Substitutions in a minibinder against a Desulfovibrionaceae thioredoxin domain-containing protein

Target sequence: MRTIKIIEPQAIDMELHSGGSPLLIAFLKRNEKYSVQLQVLETAHRAHGDTVRFFLYNADYLDTATERFAVKGTPTFLLFHGGREINRLIGESDGATLDEFIGTSVSGLTSPAG

Starting minibinder, 93 residues: SPEEYEEPLDEEEFIAALAEVIAHMAKNFLRLRDFLKREEEEDEERRREGASEEEEERRREARREVVRRFLEEMERLADRRMRRILEAYLRRQ

The predicted pose of the binder on its target:
Amino acid sequence: MRTIKIIEPQAIDMELHSGGSPLLIAFLKRNEKYSVQLQVLETAHRAHGDTVRFFLYNADYLDTATERFAVKGTPTFLLFHGGREINRLIGESDGATLDEFIGTSVSGLTSPAG
Amino acid sequence: SPEEYEEPLDEEEFIAALAEVIAHMAKNFLRLRDFLKREEEEDEERRREGASEEEEERRREARREVVRRFLEEMERLADRRMRRILEAYLRRQ
Repeated sequence: MRTIKIIEPQAIDMELHSGGSPLLIAFLKRNEKYSVQLQVLETAHRAHGDTVRFFLYNADYLDTATERFAVKGTPTFLLFHGGREINRLIGESDGATLDEFIGTSVSGLTSPAG
Repeated sequence: SPEEYEEPLDEEEFIAALAEVIAHMAKNFLRLRDFLKREEEEDEERRREGASEEEEERRREARREVVRRFLEEMERLADRRMRRILEAYLRRQ
């Protein structure tokens, strides 16, 4: 079973450049809701981790996410594919919401036009 | 990286904290090395499969940009950590 890796600013471009599978980065502040949101993220990882790569942004560097990604509040979940952001989910999310966000976004990638 | 602490550092703690910055840098440069090795192996495979020189040049340029960004961000993180460590040490003095 894979664990969710922590990612730091210097490693992001290597990950965005690598592989063809989608990549999700979670931005969580270490506040009283951290444990609950981490559980939500871990549940999504168990459901989608074979098809989506999961990272948790190092909370010590959250301030850098505003300049790089326009992340203005936490929690925020960014989904990348092909080196670009394809969708984002902003705000506290339960498992069903995060699951639907990932599923819907990924389904759009595998549905070639007729 | 450490949480926001305002506790001063003594000399032994200061040296240990700097050593952690150096170790973190080394691990990240090894990760970059491994990335570059994998990229070169993939380039060779694509070349054997008929990739054009133009496509190869585009991938090399993209790879150079990854390295440039890595160095820029690594420098920012190390500087930030070293400044915090130095400030904590000087606060003790």

The site comprised target P9, Q10, D13, M14, H17, D63, T64, E67 and R68 in helices, and E8, S18, D60 and Y61 in loops. The binder faced it with helix 1 (H24, N28, L32, F35, E39) and helix 2 (V66, R69, F70, E73, M74, L77, R80). All structures and binding effects here were computed, not measured. Each mutant was built from and compared with the working design, the best one so far. Substitutions always refer to the binder.

1. F35H with L77E was expected to hurt badly. F35 had packed against target M14 and H17, and L77 against target P9 and Y61. The mutant could not be docked reliably, perhaps because both nonpolar contacts were handed to polar side chains.

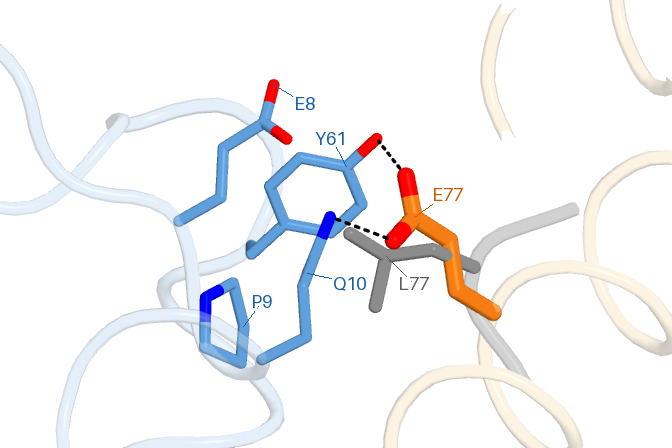
L77E near target P9, Q10 and Y61, with the old side chain gray, the new one orange and target residues blue. In every panel, a dashed line is a polar contact in that particular model; the discussion ignores those that don't recur across predictions.

2. E39Q with E73I was expected to help, and became the working design. Q39 hydrogen-bonded to the backbone of target H17, replacing E39's hydrogen bond and packing with that residue. I73 lay against target P9 and Q10 as E73 had, and binder R69 gained a salt bridge to target D13. Isoleucine plausibly suited the proline ring better and removed a negative charge near D13, though neither substitution was tested alone.

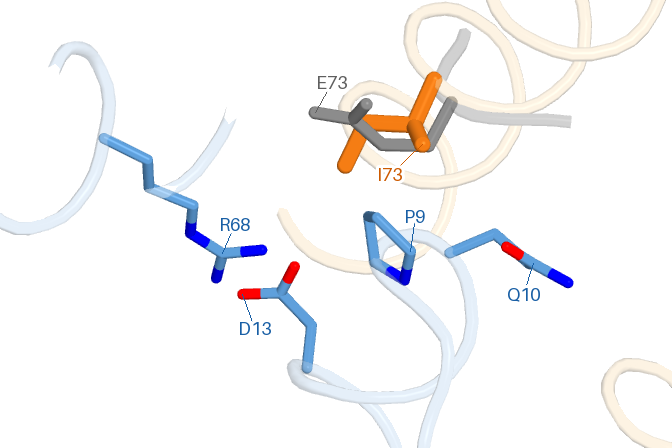
E73I with target P9, Q10, D13 and R68.

3. The prediction for V66L with I73V was that it would hurt. L66 kept target D13 and M14 but lost H17, and binder Q39 lost its bond to that histidine's backbone. V73 still touched target P9 and Q10. New contacts from binder R69 to target R68 and binder R76 to target E67 did not compensate, suggesting that the fit around H17 mattered more.

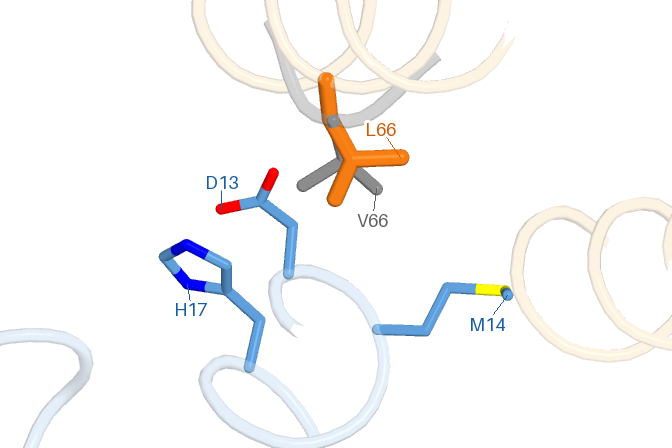
V66L beside target D13, M14 and H17.

4. R69K with F70Q was expected to hurt severely. R69 had formed a salt bridge with target D13, and F70 had covered target Q10 and M14. No dependable complex emerged. Lysine kept the charge, making the lost aromatic ring the likelier cause, although the two effects were not separated.

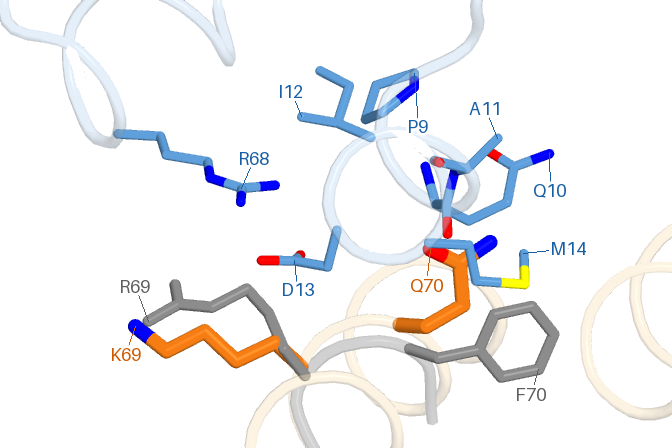
R69K and F70Q overlaid on the earlier pose, near target Q10, D13, M14 and R68.

5. E61R with R84A was expected to help, and both were carried forward. Neither binder position touched the target consistently, before or after. Elsewhere, binder R76 gained a salt bridge to target E67, while binder R31 lost one to target E15. Any benefit was presumably indirect, and the contacts did not explain it.

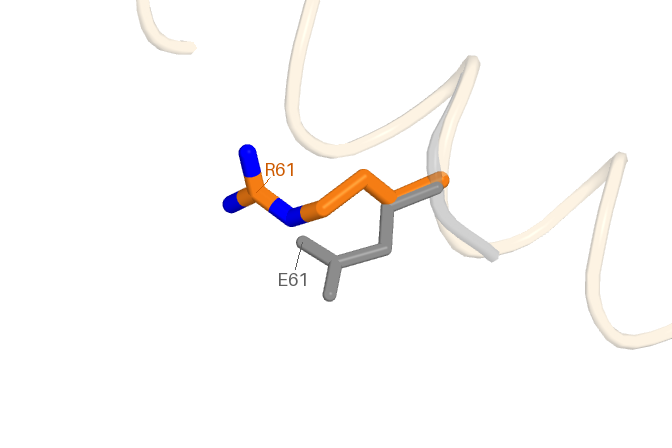
E61R, with no target residue close enough to draw.

6. Combining R31D with Q39E was expected to hurt. Position 31 only grazed target M14 either way, and E39 bonded to target H17 without Q39's backbone contact. Further off, binder H24 went from hydrogen bonding to merely touching target E8, R76 lost target E67, and R80 lost the backbone of target D60. Added negative charge may have suited this acidic site poorly.

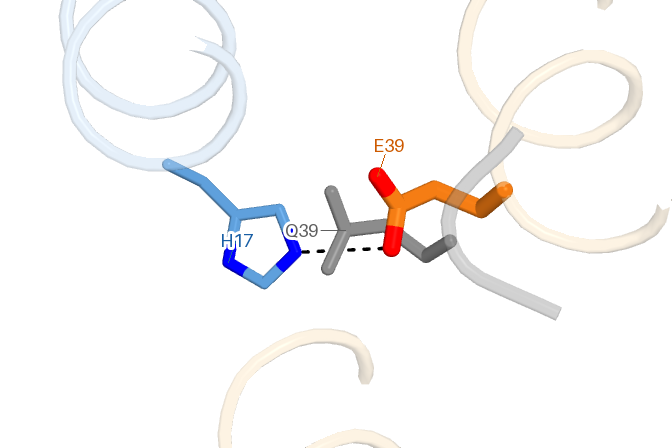
Q39E next to target H17.

7. A78V with D79R was expected to hurt greatly. Neither original residue had a lasting target contact, yet the binder's placement became uncertain. The contacts offered no explanation, though a bulkier, branched residue at 78 might have disturbed the binder's own fold.

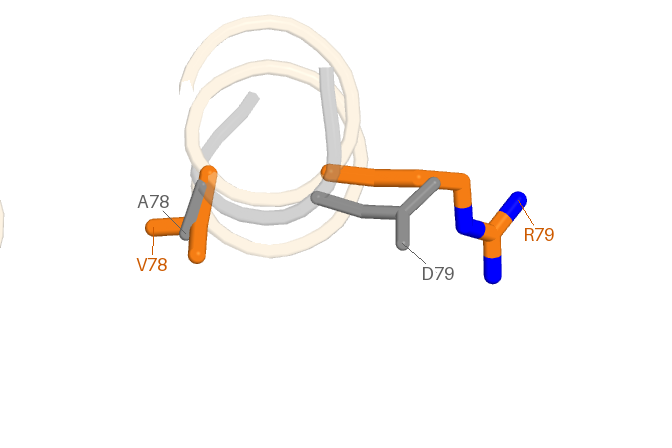
A78V and D79R overlaid on the earlier pose, with no target residue within drawing range.

8. For V66R with F70L, the expectation was that it would hurt a great deal. V66 had nestled against target D13, M14 and H17, beside F70 on target Q10 and M14. No convincing binding mode remained. Arginine may have been too long for that space, and leucine too small to replace the ring.

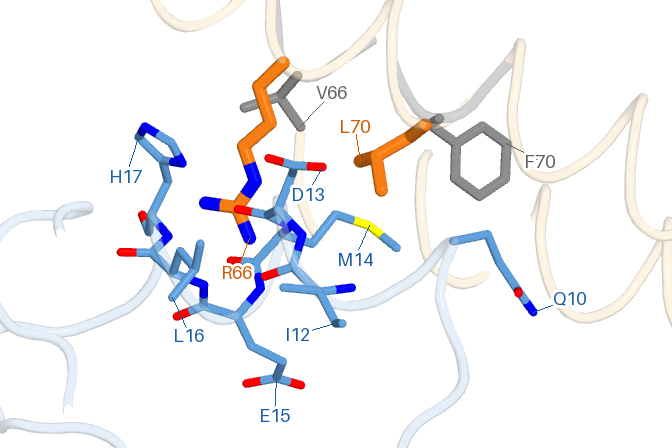
V66R and F70L overlaid on the earlier pose, near target Q10, D13, M14 and H17.

9. F35Y with Q39V was expected to hurt. Y35 held target M14 but no longer reached H17, and V39, with no side-chain hydrogen-bonding group, fell out of contact. Binder R80 also lost its bond to the backbone of target D60. Giving up H17 from both positions was a likely cost.

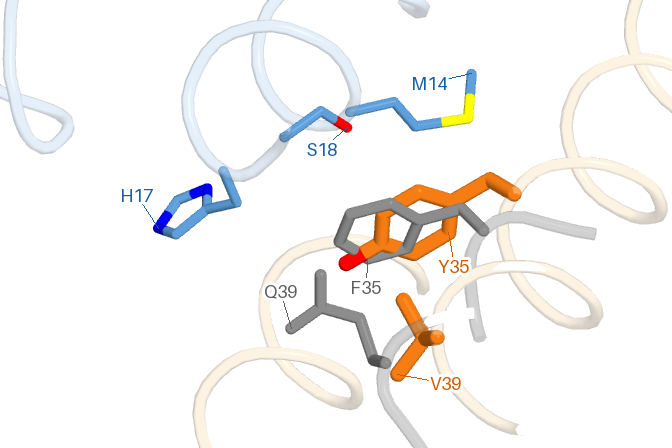
F35Y and Q39V with target M14, H17 and S18.

10. The pair A62I and R80I was expected to hurt. I62 packed against target H17, which alanine had only brushed. However, I80 kept none of R80's contacts: the hydrogen bond to the target D60 backbone, the packing on Y61 and the salt bridge to D63. That loss apparently outweighed the added packing.

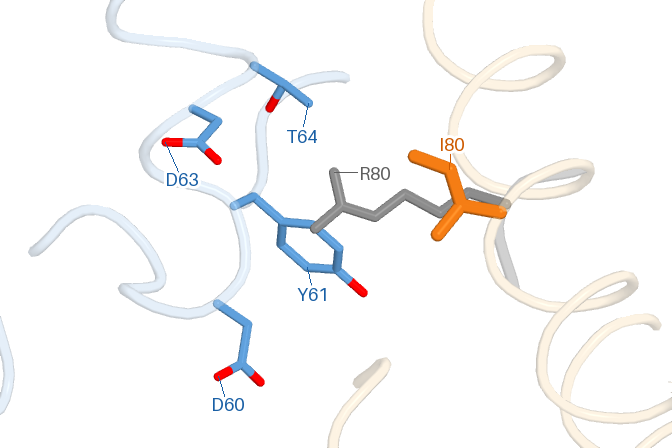
R80I near target D60, Y61, D63 and T64.

11. F35L with F70L was expected to hurt heavily. The phenylalanines had shared target M14, with F35 also reaching H17 and F70 reaching Q10. With leucines, the complex could not be modelled with confidence. Hydrophobicity alone therefore seemed insufficient, and at least one ring probably mattered for its size or flat shape.

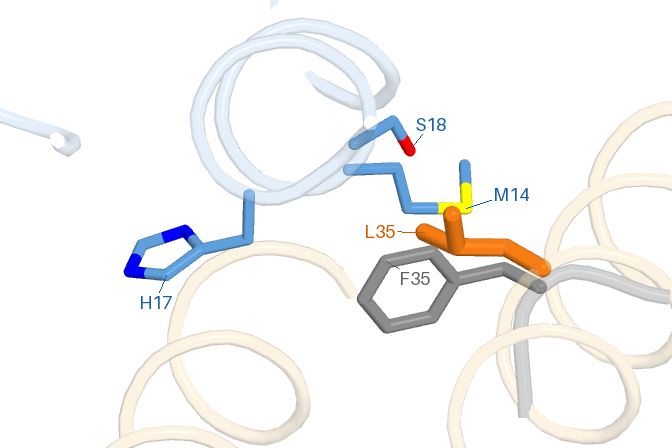
F35L overlaid on the earlier pose, beside target M14, H17 and S18.

12. Together, V66T and R76K were expected to hurt. T66 kept target D13 but lost M14 and H17, while K76 did not maintain the salt bridge to target E67. Threonine resembles valine in shape, so its hydroxyl may have been the problem, and lysine may have lacked arginine's reach.

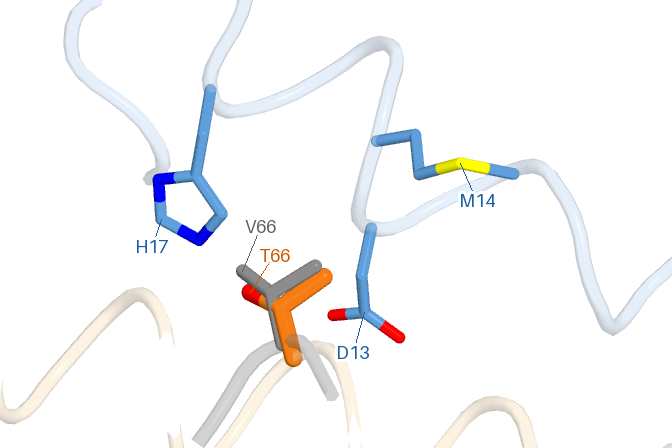
V66T with target D13, M14 and H17.

13. L77W with R80W was expected to hurt. W77 packed on and hydrogen-bonded to target Y61 but gave up P9. W80 made no stable contact, and binder R69 stopped packing against target D13. The new hydrogen bond seemingly could not repay these losses, including arginine's hold on the acidic patch.

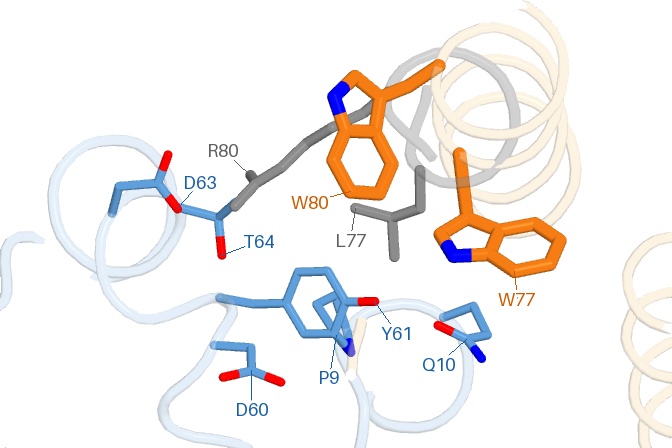
L77W and R80W near target P9, D60, Y61 and D63.

14. Predictions for S1N with R80L indicated that it would hurt. The backbone of S1 had hydrogen-bonded to target D60, but neither N1 nor L80 engaged the target steadily. As with isoleucine and tryptophan, an uncharged residue at 80 could not pair with target D63, a likely shared cause.

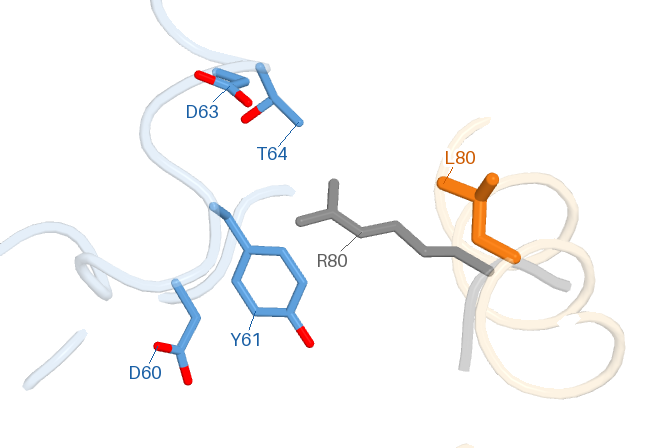
R80L beside target D60, Y61, D63 and T64.

15. F35K with L77F was expected to hurt sharply, and gave no trustworthy complex. Lysine put a charge where F35 had packed against target M14 and H17, and phenylalanine added bulk where L77 had fitted target P9 and Y61. Since tryptophan at 77 had still allowed docking, position 35 was the stronger suspect.

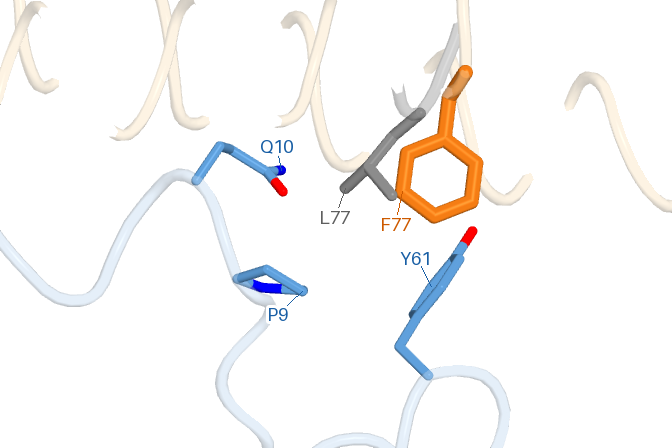
L77F overlaid on the earlier pose, near target P9, Q10 and Y61.

16. F35A with R69Q was expected to hurt by a wide margin. Alanine removed the ring that had covered target M14 and H17, and glutamine removed the charge that had paired with target D13. The bound arrangement became uncertain, and either loss could have been responsible.

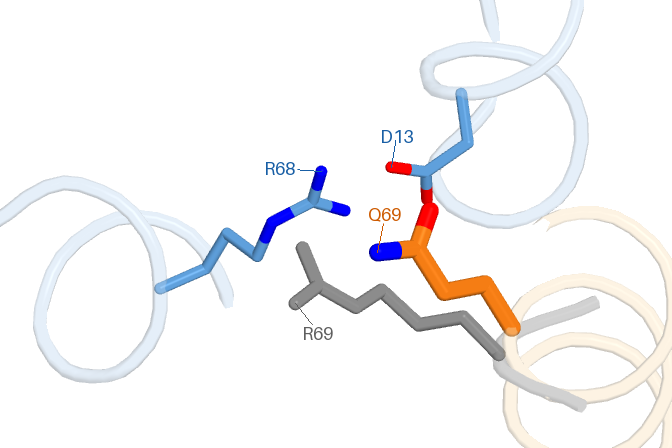
R69Q overlaid on the earlier pose, with target D13 and R68.

The best design overall was mutant 5, carrying E39Q, E61R, E73I and R84A. It was predicted to bind far better than the start, with a confidently modelled interface.

Final sequence: SPEEYEEPLDEEEFIAALAEVIAHMAKNFLRLRDFLKRQEEEDEERRREGASEEEEERRRRARREVVRRFLEIMERLADRRMRAILEAYLRRQ

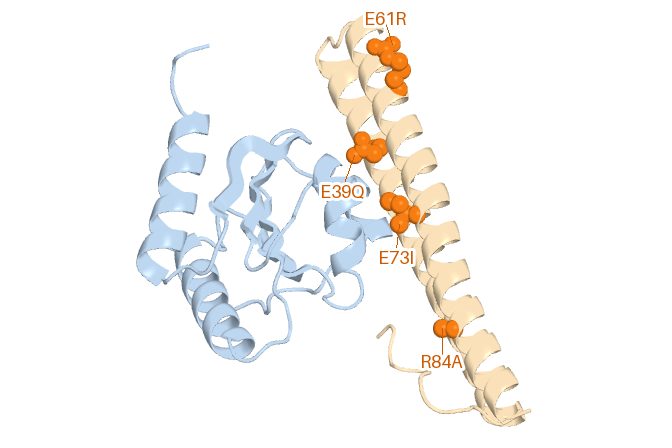
The final complex, with the target pale blue, the binder pale orange and side chains that differ from the start as orange spheres.

The predictions favored a nonpolar center over target P9, Q10, M14 and H17: phenylalanines at binder 35 and 70, compact valine at 66, isoleucine at 73 and leucine at 77. Around it, they favored glutamine at 39 for the target H17 backbone, and arginines at 69, 76 and 80 for target D13, E67 and D63. Binder H24 and N28 supplied hydrogen bonds to target E8 and Q10, and L32 and M74 added packing, but these were never varied.

The predictions argued against replacing either phenylalanine, putting larger or polar residues at 66, trading R80 for a hydrophobic residue, or adding acidic side chains at the interface. Positions away from the target, such as 78 and 79, were not automatically safe to change. Because substitutions always came in pairs, each single-position preference remained an inference.